Point mutations in a minibinder against a PRC-barrel protein

The target was a PRC-barrel domain-containing protein from the archaeal family Methanobacteriaceae.

Target sequence: MEEKKLIKGEEKYWSEIKGYQVATNNARILGELEELIINDKTGKITDVVIKVDSGRNVTVKGAKKKGDYLLVPFGKVEKVGEFIIIAE

The site combined a hydrophobic surface, including target I17, Y20, L36, I38, I45, F74, V80 and I84, with more polar stretches at E10 to S15 and N39 to K44. The binder was a 65-residue minibinder.

Starting sequence: DVRVVLIRDERKGGMRVRVKRKNITKETLERIAKHLSEFLNLFGLEVVEAKAEPNGVYLKFRPAR

Predicted complex (target, then binder):
């Protein structure tokens, strides 16, 4: 019980960060947030790494596909609500 | 550029961030923590503790009020 209480809130928000659903500003679902890429000199986030849902075939300008992952420039992230919204 | 692995802190909640690069300076790790805090704000999360670690950062957070 105590372990549940200590983890419950952070575990919820942790699982909402890694695995957070990602969609485009044209309502096309891409997949889930997997990782971040950061510039090691400035500390700024350069890309978000999305694990693309099986069977999705969505093109995002400026993004690079590597296997099951799509690397999207961070500047394409417009907002976060129910989904992380990225510009196509 | 360096990939950042988001790792749950199983004992106390929060997030550890592993940076896959040797010889990252403490200054760079602090900058990473700052920008990750801004990123977490997009999710409605407030960072209440941030620490530079030898190979990454530790962030403890909660819902923003």

All structures and effects on binding described here were computed by a predictive model, not measured. Each step made one mutation in the binder and compared the result with the incumbent, the best design up to that point.

Step 1 introduced I24→R in a loop, where isoleucine had only grazed target D40. The mutation was predicted to help binding and was kept. The arginine made no stable contact, but the binder shifted: its G14 formed backbone hydrogen bonds with target K12 and W14, its N23 bonded to target D40, and its V4 left target L36. A positive charge near the acidic D40 may have encouraged this placement.

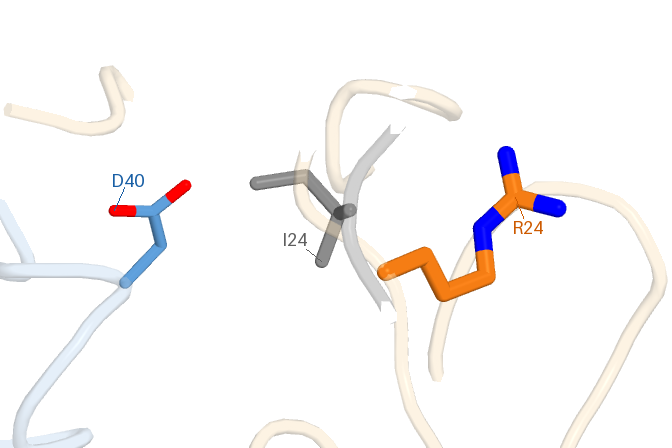
I24→R is shown with target D40, with the old side chain in gray, the new one in orange and the target in blue. Throughout, dashed lines are the polar contacts of just the one model drawn; only those that persist from model to model count as bonds in the text.

Step 2 made L36→V in the binder's helix, where leucine had rested against target I38 and I45. Applied to the incumbent, it disfavored modelled binding and was dropped. Valine hardly reached either isoleucine, and binder G14 lost its backbone bonds to the target. The shorter side chain, also less suited to helices, probably filled this space poorly.

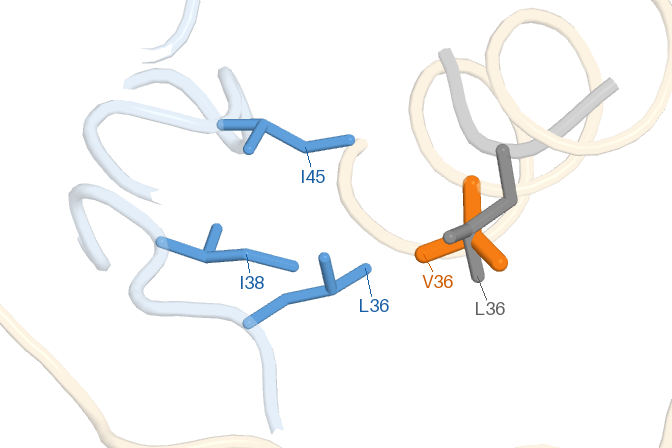
Binder L36→V is shown with target L36, I38 and I45.

Step 3 tested R8→N in the first strand, where arginine had contacted target Y13, W14 and S15 and hydrogen-bonded to S15. The prediction made it a winner for binding, and it joined the incumbent. Asparagine only brushed target W14, while binder R3 gained a backbone bond with target I38. A smaller residue may have let the chain settle differently, although the local contacts did not explain the gain.

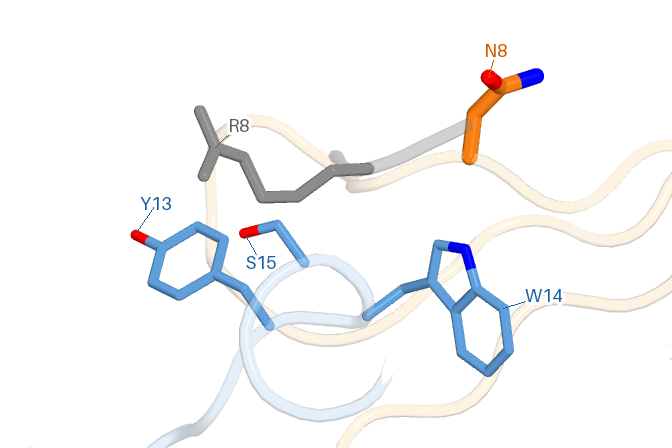
R8→N is shown with target Y13, W14 and S15.

Step 4 placed F61→R in the fourth strand. Phenylalanine had lain against target K12, Y13 and I17, with a backbone hydrogen bond to K12. Versus the incumbent, the variant was predicted to bind far worse and was discarded. The binder shifted, and arginine touched only target W14. The aromatic ring had probably held the strand in position for backbone pairing.

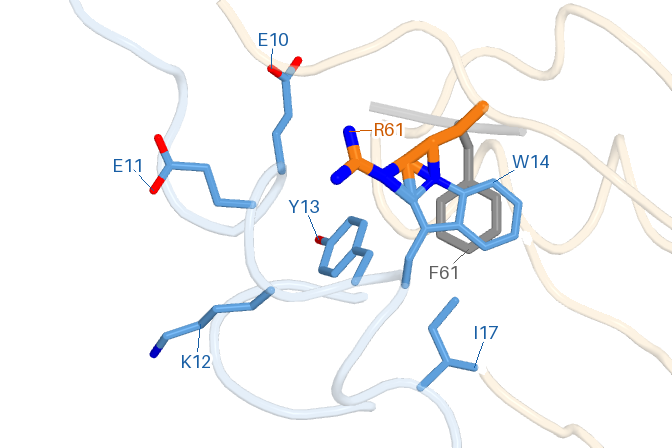
F61→R is shown with target E10 through W14 and I17.

Step 5 made F43→W in the helix, where phenylalanine had sat among target I17, Y20, V80 and I84. The model expected binding to fall sharply, so the incumbent stood. Tryptophan kept those partners and also reached target L33. Its bulk may have strained the fit, since touching more residues does not ensure better packing.

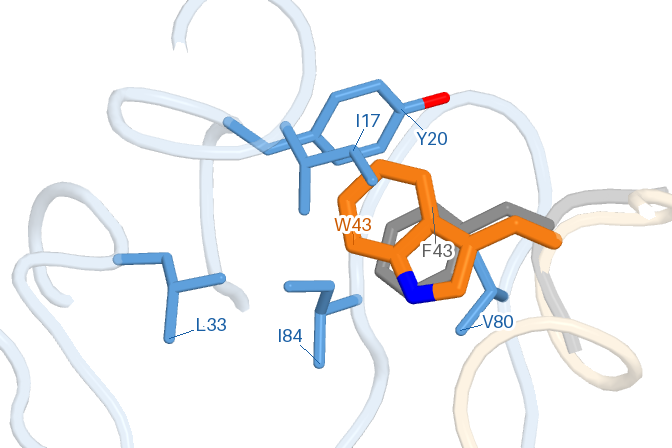
F43→W is shown with target I17, Y20, L33, V80 and I84.

Step 6 tested F61→L, replacing the ring that lay against target K12, Y13 and I17. The model suggested much lower affinity than before, and phenylalanine stayed. Like arginine, leucine contacted only target W14 in a shifted complex and lost the backbone bond to target K12. Hydrophobicity alone was apparently insufficient here.

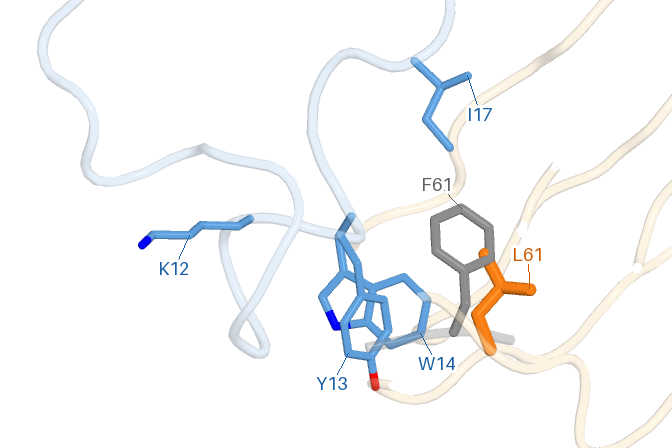
F61→L is shown with target K12, Y13, W14 and I17.

Step 7 introduced I32→Y in the helix, where isoleucine had touched target I38 and G43. In the computed evaluation it hurt binding severely and was rejected. Tyrosine contacted target D40 and G43 and hydrogen-bonded to the D40 backbone, but left I38. The polar bond probably could not repay the loss of compact nonpolar packing.

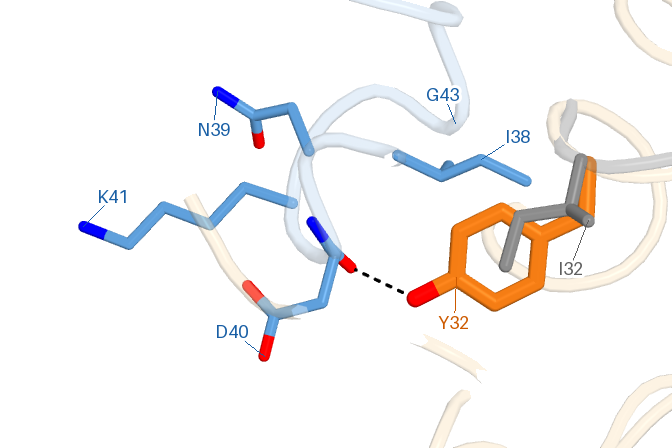
I32→Y is shown with target I38, N39, D40, K41 and G43.

Step 8 made F43→M at the helix position surrounded by target I17, Y20, V80 and I84. Applied to the incumbent, it disfavored predicted binding and was not retained. Methionine lost target I17 while keeping the others. Together with the tryptophan result, this suggested a pocket matched to the size and shape of phenylalanine.

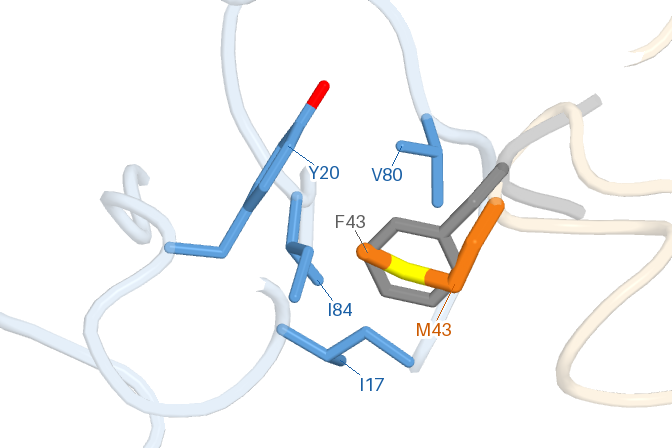
F43→M is shown with target I17, Y20, V80 and I84.

Step 9 tested R24→E, replacing a loop arginine that had no lasting target contact. The model marked it a loser for binding, and arginine remained. Glutamate put a negative charge close to target D40. Repulsion was the likely cause, consistent with the earlier benefit of a positive charge here.

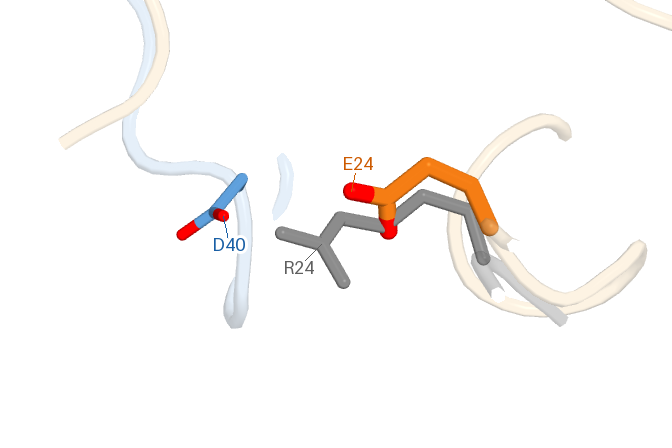
R24→E is shown with target D40.

Step 10 placed L42→E in the helix, where leucine had leaned on target V80. Versus the incumbent, the variant bound far worse in the model and was set aside. Glutamate still touched V80, but binder F39 lost contact with target I17. Holding a carboxylate against a nonpolar surface probably carried a large cost in lost hydration.

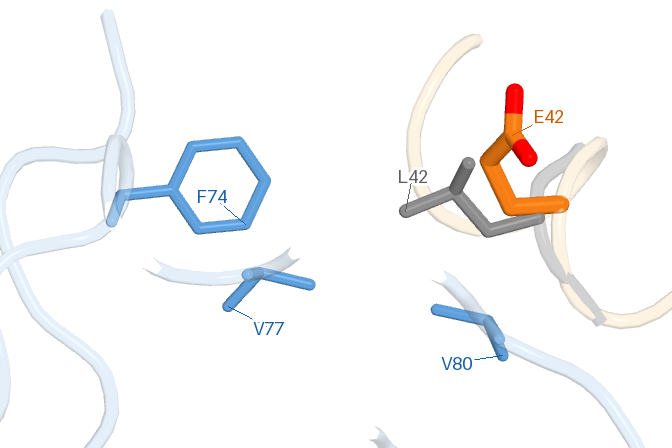
L42→E is shown with target F74, V77 and V80.

Step 11 made R11→N in a loop, where arginine had lightly touched target Y13. Binding was expected to fall, and the incumbent was unchanged. The new residue formed a hydrogen bond involving backbone with Y13. The contacts offered no clear reason for the decline.

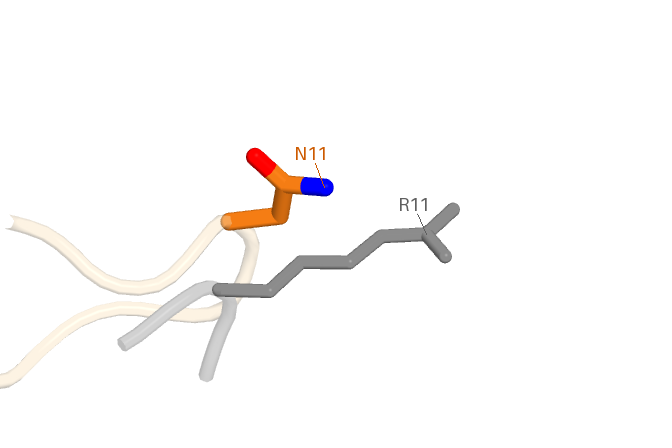
R11→N is shown with no target residue close enough to draw.

Step 12 introduced R62→Y in the fourth strand, where arginine had lain against target E10. The model suggested lower affinity than before, so arginine was retained. Tyrosine contacted target L6, E10 and E11 and hydrogen-bonded to E11, while binder R3 lost its backbone bond to target I38. A positive charge may have suited this acidic patch better than the added contacts did.

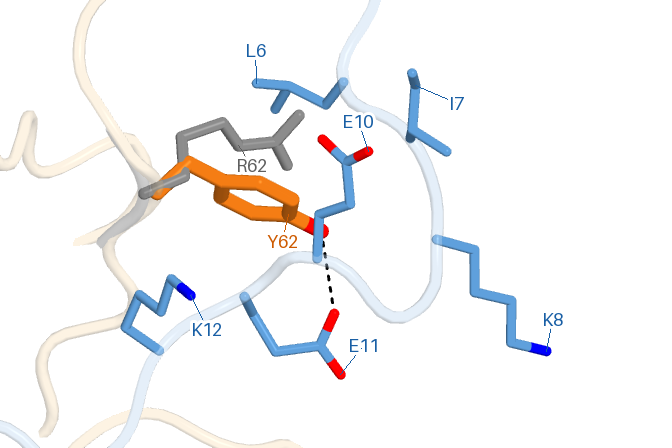
R62→Y is shown with target L6, I7, K8, E10, E11 and K12.

Step 13 tested V2→N near the binder's N-terminus, where valine had contacted target T46. On evaluation, it helped predicted binding and was carried forward. Asparagine only skimmed target I37 through D40, but binder V4 now met target I38, and binder L6 met target W14 and L36. The benefit may have come from this repacking, with a polar residue better tolerating the loosely held position.

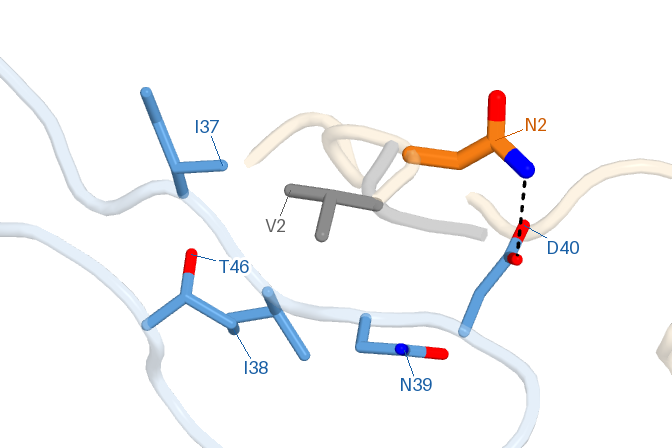
V2→N is shown with target I37 through D40 and T46.

Step 14 made R31→W in the helix. Arginine had hydrogen-bonded to the backbone of target K41 and rested on target T42. Applied to the incumbent, the mutation disfavored computed binding and was dropped. Tryptophan made only marginal contact with target T42 and G43. The flexible hydrogen-bond donor probably suited this polar loop better than a rigid ring.

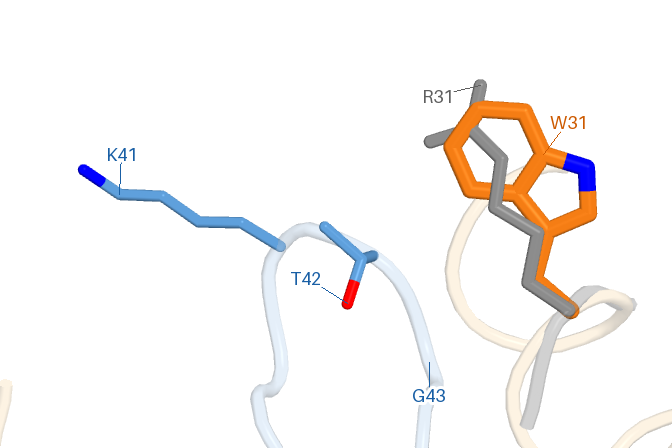
R31→W is shown with target K41, T42 and G43.

Step 15 applied F61→R to the updated incumbent, in which phenylalanine still contacted target K12, Y13 and I17. The prediction made it a heavy loser for binding, and it was rejected. Arginine kept only target Y13, and both it and binder G14 lacked the former backbone bonds to target K12. This again pointed to the ring as a support for backbone pairing.

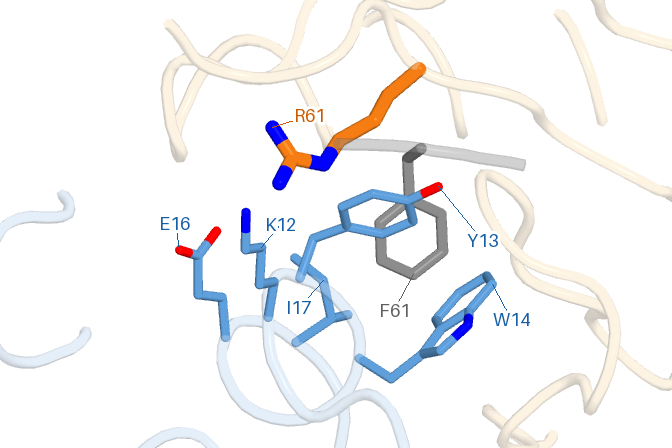
F61→R is shown with target K12, Y13, W14, E16 and I17.

Step 16 placed V4→R in the N-terminal loop, where valine had sat against target I38. Versus the incumbent, the variant was predicted to bind worse and was discarded. Arginine formed a salt bridge with target E35 and touched target I37, but binder L6 lost target W14 and L36. The ion pair apparently did not compensate for the disrupted hydrophobic packing.

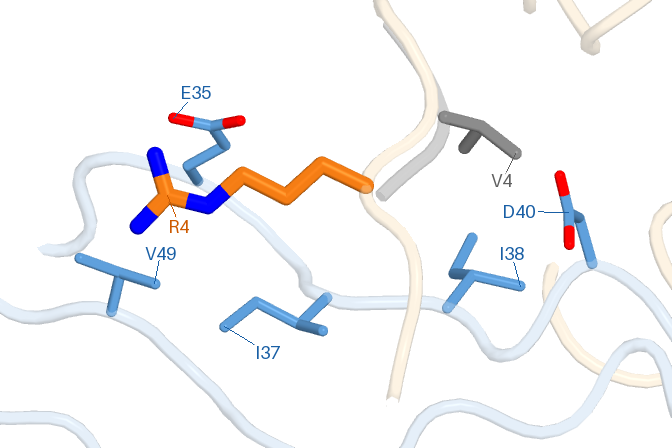
V4→R is shown with target E35, I37, I38, D40 and V49.

Step 17 tested V5→A in the first strand, where valine had no persistent target contact. The model expected binding to fall, and valine stayed. Alanine likewise had no stable partner, and binder N8 no longer packed against target W14. Valine favors strands and may have helped indirectly by bracing this one.

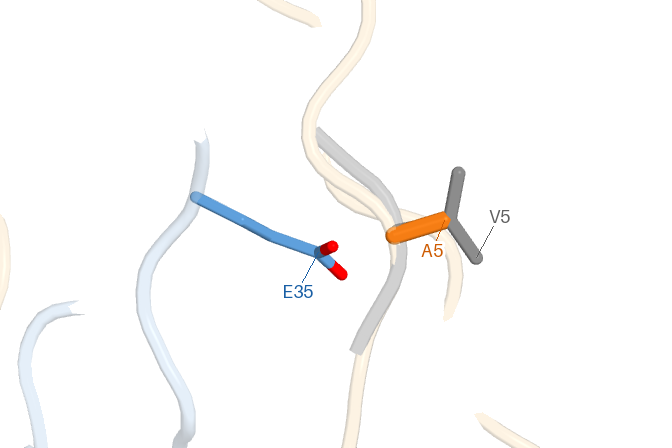
V5→A is shown with target E35.

Step 18 introduced K12→P in a binder loop, where lysine had grazed target E11. The model suggested much lower affinity than before, and the mutation was not kept. Proline just reached target Y13, with no contact changes elsewhere to explain the drop. Its constrained backbone or the lost positive charge may have been responsible.

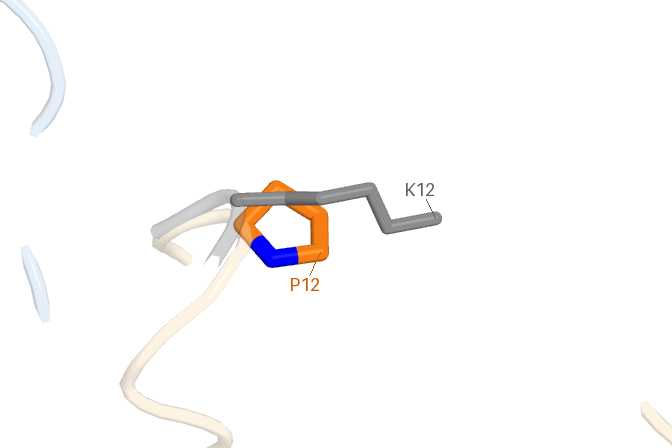
Binder K12→P is shown with no target residue close enough to draw.

Step 19 made G14→S in the second strand, where glycine had formed backbone hydrogen bonds with target K12 and W14. In the computed evaluation it hurt binding greatly, so glycine remained. Serine held no stable target contact, and binder N8 lost its bonds to the backbone of target W14 and S15. Even a small side chain probably obstructed the close approach of the backbones.

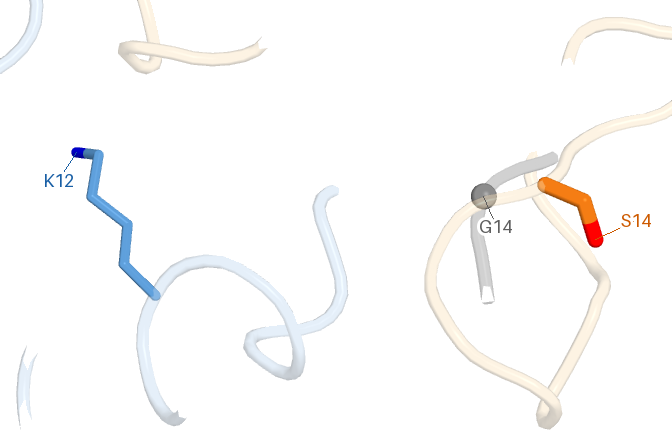
G14→S is shown with target K12.

The best design was the incumbent from step 13, carrying V2→N/R8→N/I24→R, and it was predicted to bind far better than the start. Its interface was modelled with confidence. Binder N8, a marginal contact when introduced, now hydrogen-bonded to target W14 and S15.

Final sequence: DNRVVLINDERKGGMRVRVKRKNRTKETLERIAKHLSEFLNLFGLEVVEAKAEPNGVYLKFRPAR

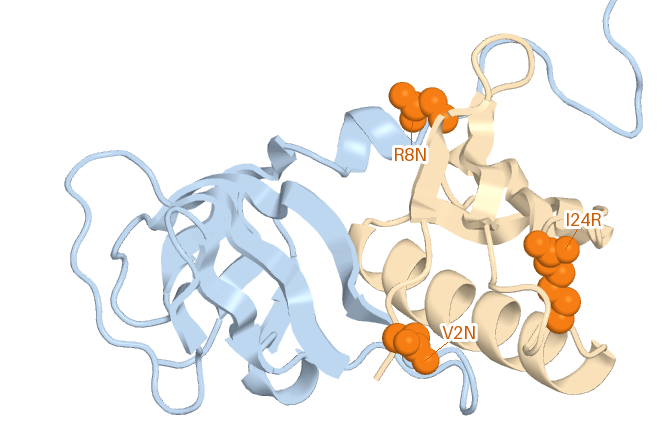
The whole final complex is shown with the target in pale blue, the binder in pale orange and the side chains that differ from the start as orange spheres.

Overall, the predictions favored a binder helix with closely fitted nonpolar side chains: L36 on target I38, L42 on target V80, and F43 among target I17, Y20, V80 and I84, with isoleucine preferred to tyrosine at position 32. Binder F39, never mutated, covered target I17, L36, I45 and F74, and binder V4 and L6 extended the packing. Along target K12 to S15, the predictions favored backbone pairing through binder G14 and F61, with no side chain at the former, an aromatic ring at the latter and a small polar residue nearby at position 8. At the edges they favored asparagine at binder position 2 and arginine at positions 24, 31 and 62, near target D40, the K41 backbone and E10 respectively.

The predictions argued against charged residues on the hydrophobic surface, a negative charge near target D40, resizing well-fitted side chains and proline at binder position 12. They also favored keeping binder V5 and R11, although neither made much contact with the target.